Substitutions in a nanobody directed at a Bdellovibrio HPt domain

The target was an HPt domain-containing protein from Bdellovibrio, and the sequence used may represent one domain of it. The site was a helical surface mixing charged and nonpolar side chains.

Target sequence: MSGMTVPLDAKQKYLSRRLAELAKIQEMAHAPDWEFVIKVGHQIKGNAKTFEFPSLSHLGARLEEAGNVKDPHLLKDVCDELQANLESLNQNLTSSV

Starting nanobody (VHH): QVQLVESGGGLVQAGGSLRLSCTASGYTAIILDMAWYRQAPGKERELVAAINIFGSAKYADSVKGRFTISRDNTKNTVSLQMDSLKPEDTAVYYCNAEGLVLSSDDLEDFWGQGTQVTVSS

Backbone model:
Amino acid sequence: MSGMTVPLDAKQKYLSRRLAELAKIQEMAHAPDWEFVIKVGHQIKGNAKTFEFPSLSHLGARLEEAGNVKDPHLLKDVCDELQANLESLNQNLTSSV
Amino acid sequence: QVQLVESGGGLVQAGGSLRLSCTASGYTAIILDMAWYRQAPGKERELVAAINIFGSAKYADSVKGRFTISRDNTKNTVSLQMDSLKPEDTAVYYCNAEGLVLSSDDLEDFWGQGTQVTVSS
């Protein structure tokens, strides 16, 4: 285990990846790819804290749940909240630089 | 696979402007960072500008203040506005995209075939 902080560029790439995946999920909202939703949710749940974004972990779990139950209302609510959080976290990173 | 198609190159006099455009297509990858590189005869390919999905851009020192990169995430299109062009900007310009390949969950770089920009003195 490393005591090193995560580099800024790695944190920025993490957020960029998650926003791009979210955009794809939202494009398919009328006929969702539930396996992809589960995969993305599971990854965020499992690794967001490691990238120093602990606030995203519960959203990852909710996204995974939306995929497991195939609930389009939960999916929309989680995606809206996740998008807002990703944008806010990215703004905080660029403001601190 | 992701395909990148560049357009907008050509011949222009020094001090002039050109706008390059590039569209990424392909449903097998999610596009993350997009960039423009250039290669002049006898030189190594160099980064000109890059932009992430949030719109944060970075530039080579030689083009700062003259070139502006932008993107349209809904179309996966990246553009490079090139103002105050110099003969030293003459090169083949290549579109680059970093994409997440869905089948392998790996990041890969994808390249266009390039578009010629020639700046005459």

Numbering runs sequentially along each chain, with no antibody scheme. All structures and outcomes here were computed by structure prediction, and none was measured at the bench.

In the starting complex, CDR1 lay against the target's K13, R17, A20, E21, K24 and F36. CDR2 covered L15, S16, L19, A20 and N90, while CDR3 reached K13, R17, E21, F36 and K39. Each design was made from the current lead, initially the starting nanobody, and compared with it. Below, substitutions are the binder's and contact partners are the target's.

Changing I to F at position 31, in CDR1, made the modelled interaction much stronger. The isoleucine had only grazed the target's A20, and the phenylalanine made no consistent contact, so the effect was probably indirect, perhaps through loop shape. The binder's L32 gained S16 and A20, and its I30 exchanged E21 and F36 for A23. This design became the current lead.

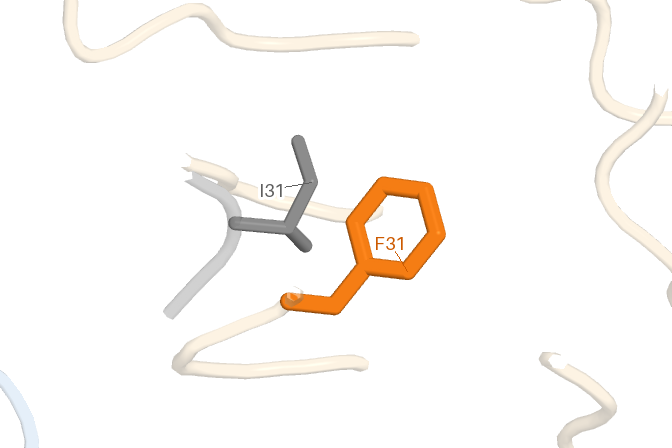
I to F at position 31, with no target residue near enough to draw; close-ups show old side chains in gray, new ones in orange and target residues in blue. Here and below, any dashes link polar atoms that lie close in one sampled model; the text goes by what most predictions agree on, which may be fewer bonds.

Combining F to N at position 54 with L to I at position 100 was computed to be highly unfavorable, and no reliable pose emerged. In CDR2, the binder's F54 had rested against L15, S16, L19, L86, E87 and N90, a broad patch that a small polar amide would probably cover poorly. In CDR3, L100 had touched A20 and E21. The two effects could not be separated.

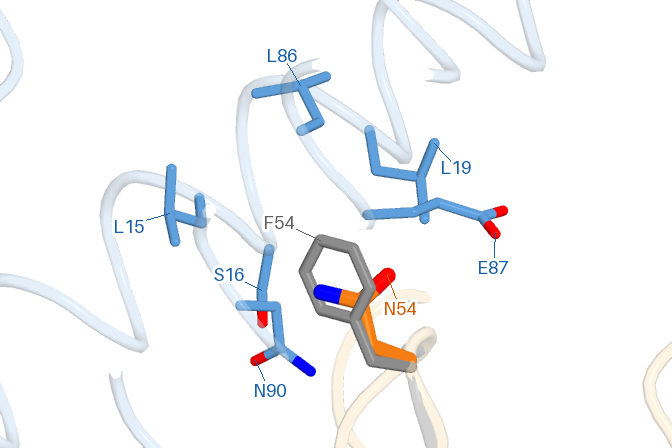
F to N at position 54, overlaid on the lead's pose, with the target's L15, L19, L86 and N90.

A design carrying I to Q at position 30, F to Y at position 54 and V to D at position 101 was far less likely to bind, by the model. Its placement was uncertain. The binder's I30 had packed against A20, A23 and K24, while V101 had just brushed K24. All three substitutions added polarity, which may have been costly beside the target's alanines and leucines.

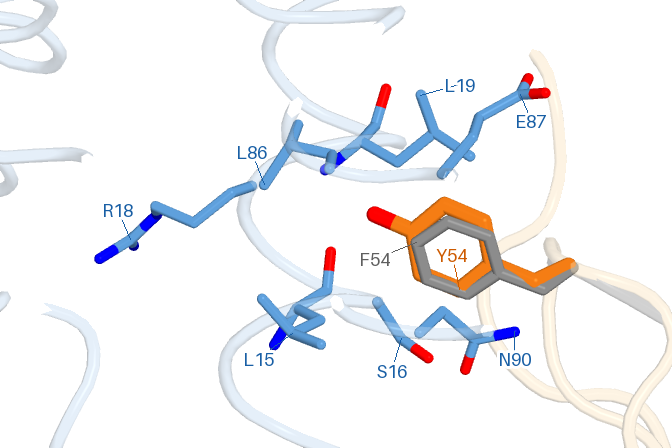
F to Y at position 54, overlaid on the lead's pose, among the target's L15, S16, L19 and L86.

With I to T at position 53, the nanobody was expected to be a much weaker binder, and the model could not place it with confidence. This CDR2 isoleucine had covered the target's S16, L19 and A20. Threonine keeps the branching but is shorter and carries a hydroxyl, so it probably offered too little nonpolar surface.

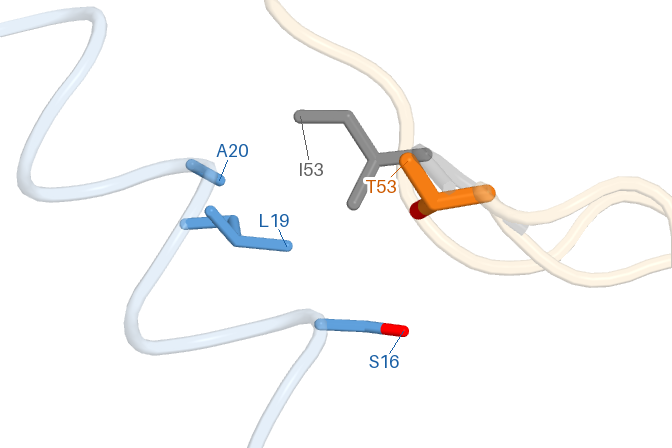
I to T at position 53, beside the target's S16, L19 and A20.

Together, F to I at position 54, D to I at position 105 and L to D at position 107 were expected to hurt greatly. No dependable pose was found. The set removed the ring at 54, the salt bridge from the binder's D105 to the target's K24, and the leucine lying against R17. Any of these could have contributed.

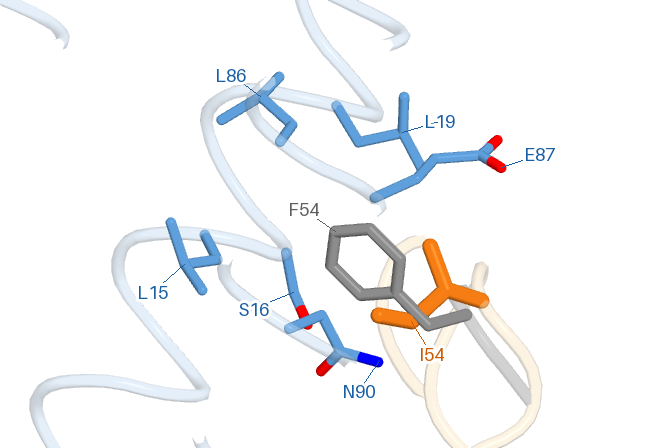
F to I at position 54, overlaid on the lead's pose, with the target's L15, L19, L86 and E87.

After L to I at position 100 and V to N at position 101, the modelled interaction got weaker. The pose shifted: residue 100 moved from the target's A20 and E21 to R17, and residue 101 lost its light touch on K24. The salt bridge from the binder's D33 to K13 also disappeared, and new contacts elsewhere apparently did not compensate.

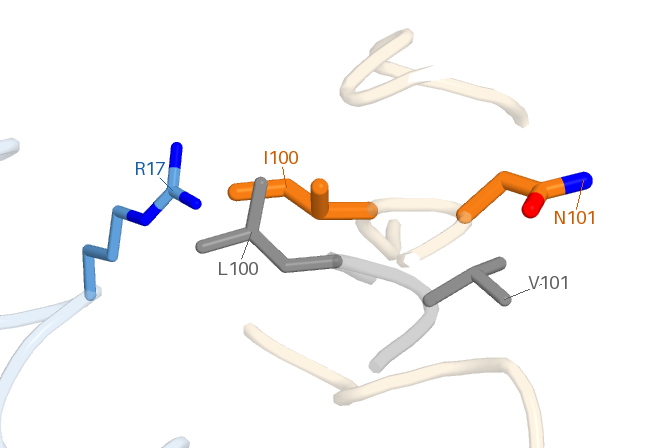
L to I at position 100 and V to N at position 101, with the old binder overlaid on the new pose, near the target's R17.

Pairing L to Y at position 32 with L to K at position 102 was computed to be strongly unfavorable, leaving the pose unresolved. The binder's L32 had sat against S16, R17 and A20, where tyrosine may have been too bulky. Its L102 had packed on the target's K24, where another lysine would bring like charges together.

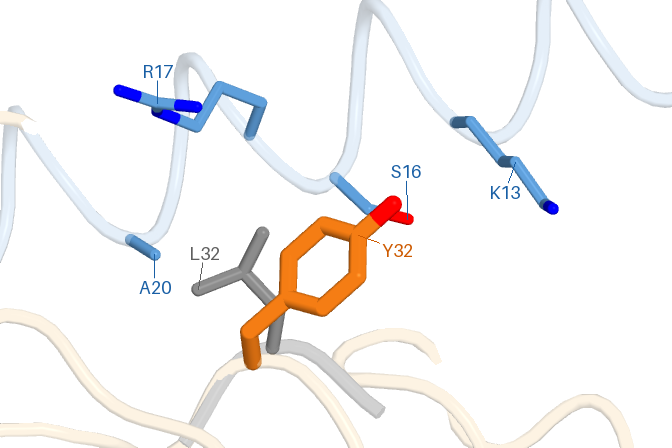
L to Y at position 32, facing the target's K13, S16, R17 and A20.

The combination of L to Y at position 32, N to T at position 52 and D to Y at position 105 was much less likely to bind, by the model. It gave no trustworthy pose. The binder's N52 had hardly contacted S16, whereas D105 had paired with K24 and packed on F36. Crowding by either tyrosine was plausible but unproven.

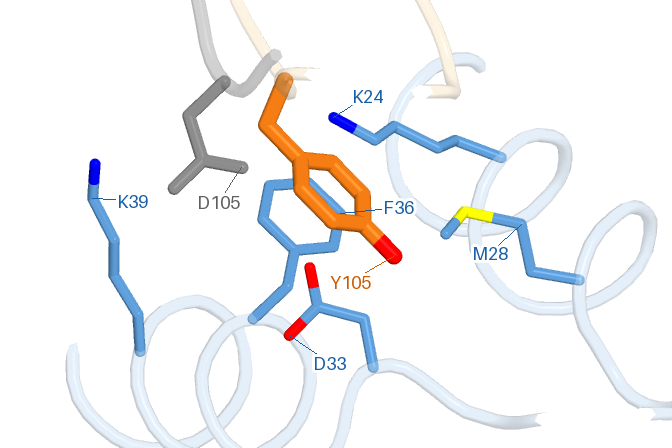
D to Y at position 105, overlaid on the lead's pose, near the target's K24, D33, F36 and K39.

Introducing T to P at position 28 and S to G at position 104 was expected to hurt badly, and the binder was not reliably placed. Its T28 had made no lasting contact, and S104 had bonded to the target's K24 through the backbone, which glycine retains. The contacts did not explain the result, although proline and glycine both alter loop flexibility.

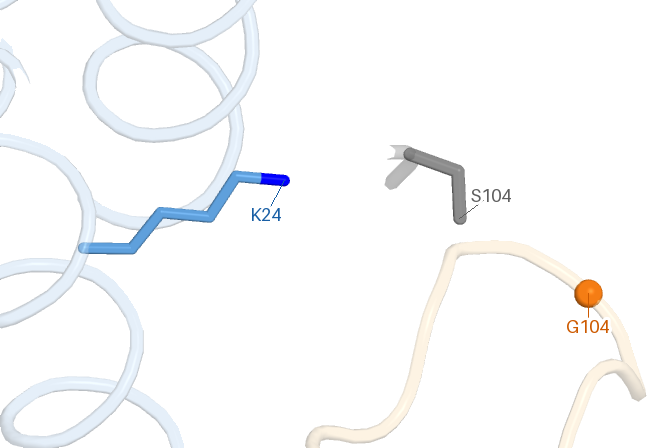
S to G at position 104, overlaid on the lead's pose, beside the target's K24.

L to I at position 102, together with S to D at position 104, gave what was expected to be a weaker binder. The isoleucine kept the packing on the target's K24, reached E27 and M28, and added a backbone hydrogen bond to K24. Residue 104 kept its own backbone bond. These contacts did not account for the decline.

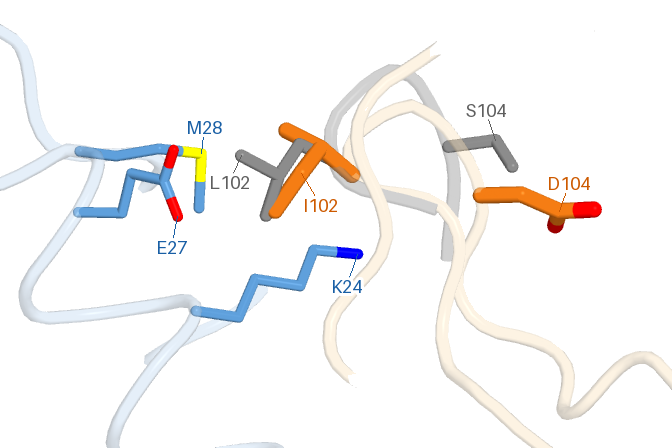
L to I at position 102 and S to D at position 104, with the target's K24, E27 and M28.

With L to A at position 32, D to E at position 33 and L to F at position 102, the design was more likely to bind, by the model. The alanine touched only S16, and the longer glutamate preserved the salt bridge to K13. The phenylalanine spread over K24, E27 and M28 and made a backbone hydrogen bond to K24, while the binder's D105 and D106 gained polar contacts with K39. No substitution could be credited alone. All three were carried into the new lead.

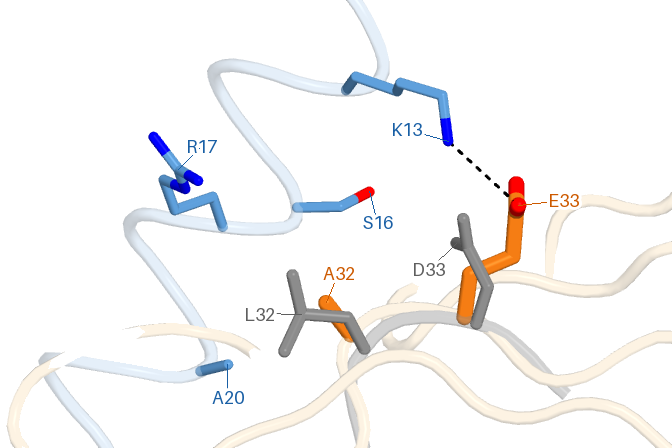
L to A at position 32 and D to E at position 33, with the target's K13, S16, R17 and A20.

V to L at position 101 and D to T at position 105 were jointly computed to be favorable. Residue 101 still only skimmed the target's K24. The aspartate at 105 had been close to the target's D33, a like charge. Threonine removed that clash, kept the packing on F36 and K39 and the backbone bond to K39, and added another hydrogen bond to that lysine. Relief of repulsion was a plausible, though not isolated, cause. This design became the current lead.

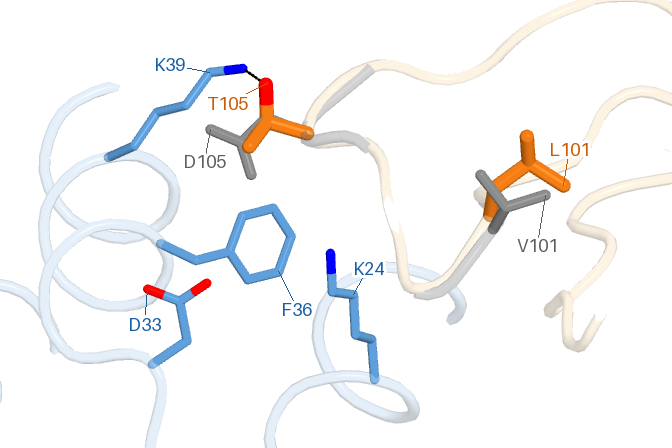
D to T at position 105 and V to L at position 101, with the target's K24, D33, F36 and K39.

The substitution I to F at position 53 made the modelled interaction far weaker. The ring kept L19 and A20, exchanged packing on S16 for a backbone hydrogen bond, and reached A23, which the binder's I30 no longer touched. Given the earlier threonine result, this position seemed to need a nonpolar side chain of moderate size.

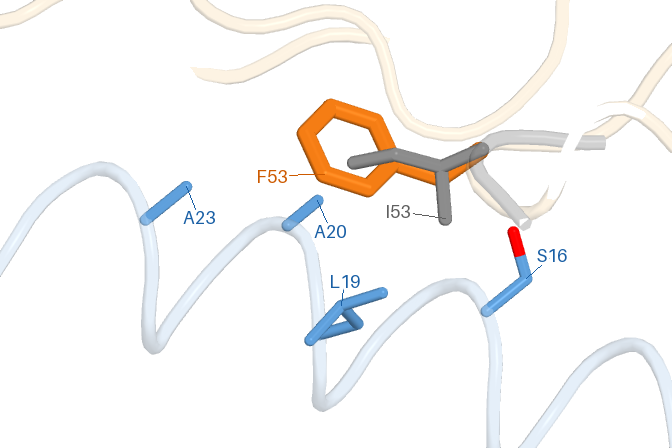
I to F at position 53, against the target's S16, L19, A20 and A23.

A to I at position 32 was expected to hurt. In the lead, the alanine touched the target's S16 and R17, whereas isoleucine met K13 and S16. Salt bridges from the binder's E33 to K13 and from its K58 to D9 were lost, although its E98 gained one to K13. The branched side chain may have disturbed these charge pairs.

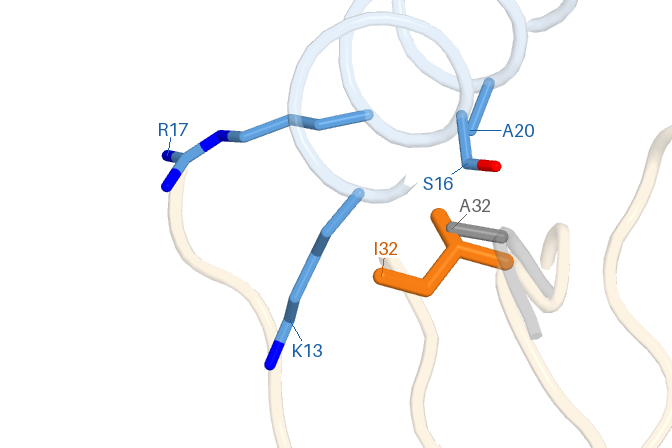
A to I at position 32, near the target's K13, S16, R17 and A20.

Changing L to S at position 107 left a design that was far less likely to bind, by the model. Leucine had packed on the target's R17, which serine scarcely reached. The binder's I30 lost A20 and K24, and its F102 lost its packing on K24, despite new hydrogen bonds from CDR3 to the target's D33 and Q43. Nonpolar contact along the arginine probably helped to seat the loop.

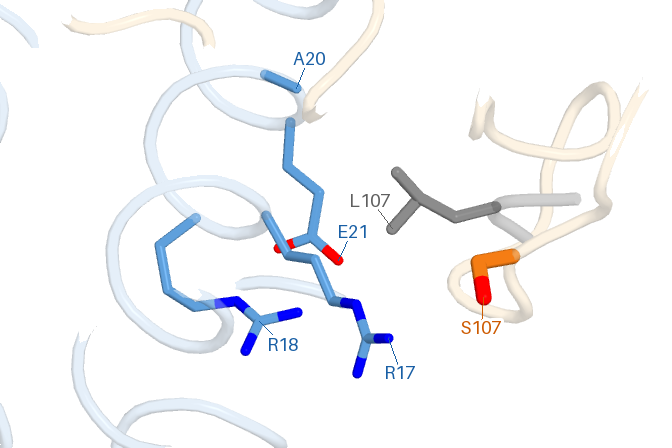
L to S at position 107, with the target's R17, R18, A20 and E21.

On its own, F to Y at position 54 was computed to be very unfavorable, with no credible pose. Tyrosine adds only a hydroxyl, which suggested that the patch around the target's L15, L19 and L86 had no room or hydrogen-bond partner for it.

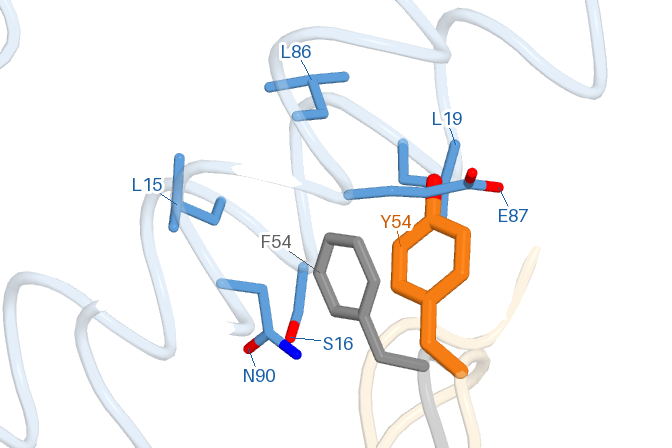
F to Y at position 54, overlaid on the lead's pose, with the target's L15, L19, L86, E87 and N90.

A design with F to L at position 102, S to R at position 104 and L to V at position 107 was expected to be a weaker binder. Both backbone bonds to the target's K24 survived, and valine still packed on R17. However, residue 102 no longer reached M28, and the binder's E98 lost R17. The smaller side chains or the added positive charge may have been responsible.

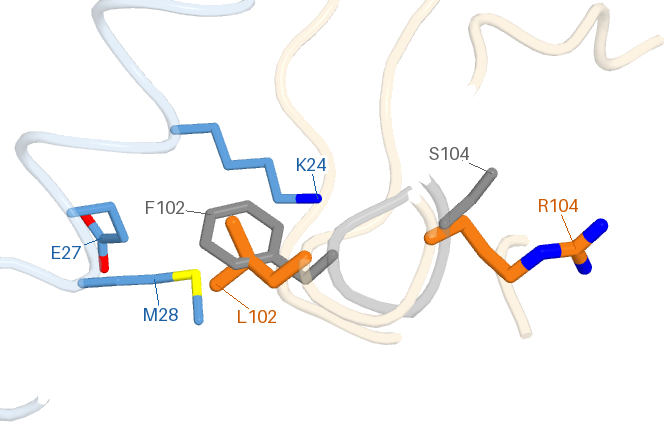
F to L at position 102 and S to R at position 104, with the target's K24, E27 and M28.

When I to N at position 30, A to W at position 32 and F to L at position 54 were combined, the modelled interaction got much weaker. The pose could not be established. The set put a polar group where isoleucine had covered the target's A20, A23 and K24, added bulk beside S16 and R17, and removed the ring from the leucine patch.

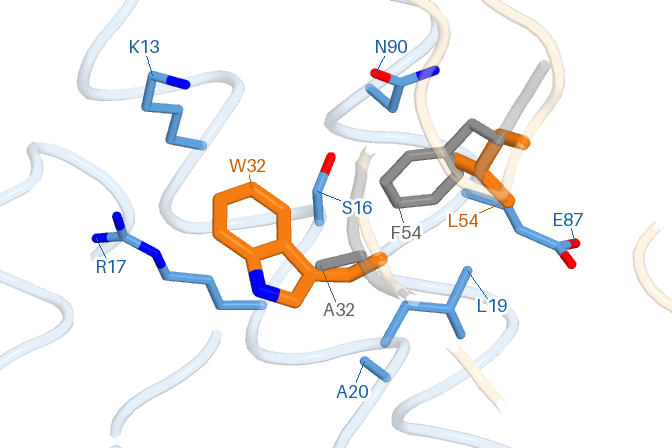
F to L at position 54 and A to W at position 32, overlaid on the lead's pose, with the target's S16, R17, L19 and N90.

A to W at position 32, with K to Y at position 58, was expected to hurt severely, and the binder's position remained undetermined. Tryptophan probably crowded the target's helix near S16 and R17, while tyrosine could not replace the lysine's salt bridge to the target's D9. Their separate costs were unknown.

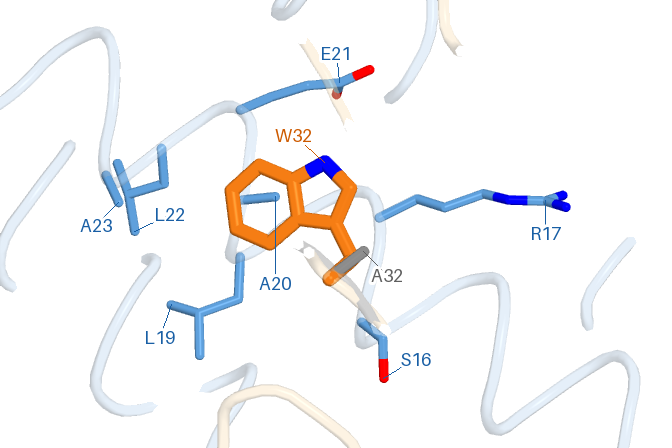
A to W at position 32, overlaid on the lead's pose, with the target's S16, R17, A20 and E21.

The best design overall carried F31, A32, E33, L101, F102 and T105. Its interface was confidently predicted, and it was expected to be a much stronger binder than the starting nanobody.

Best design: QVQLVESGGGLVQAGGSLRLSCTASGYTAIFAEMAWYRQAPGKERELVAAINIFGSAKYADSVKGRFTISRDNTKNTVSLQMDSLKPEDTAVYYCNAEGLLFSSTDLEDFWGQGTQVTVSS

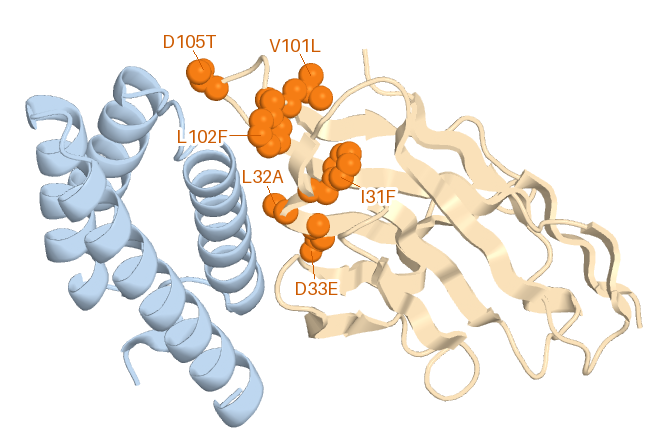
The whole final complex, with the target in pale blue, the binder in pale orange and side chains that differ from the start as orange spheres.

Against this target, the predictions favored a closely fitted nonpolar core: the binder's F54 on the patch around L15, L19 and L86, I53 over L19 and A20, I30 over A20, A23 and K24, and L107 along R17. They also favored phenylalanine at 31, despite its lack of steady contact, and alanine over isoleucine at 32. Phenylalanine at 102, reaching M28, and a neutral hydrogen-bonding residue at 105, near the target's D33 and K39, were supported only within combinations. Around this core, the binder's E33, E98 and D106 paired with K13, R17 and K39, and its K58 with D9. The predictions argued against a polar or aromatic replacement at 53, even an added hydroxyl at 54, a small polar residue at 107 and, less directly, large rings at 32.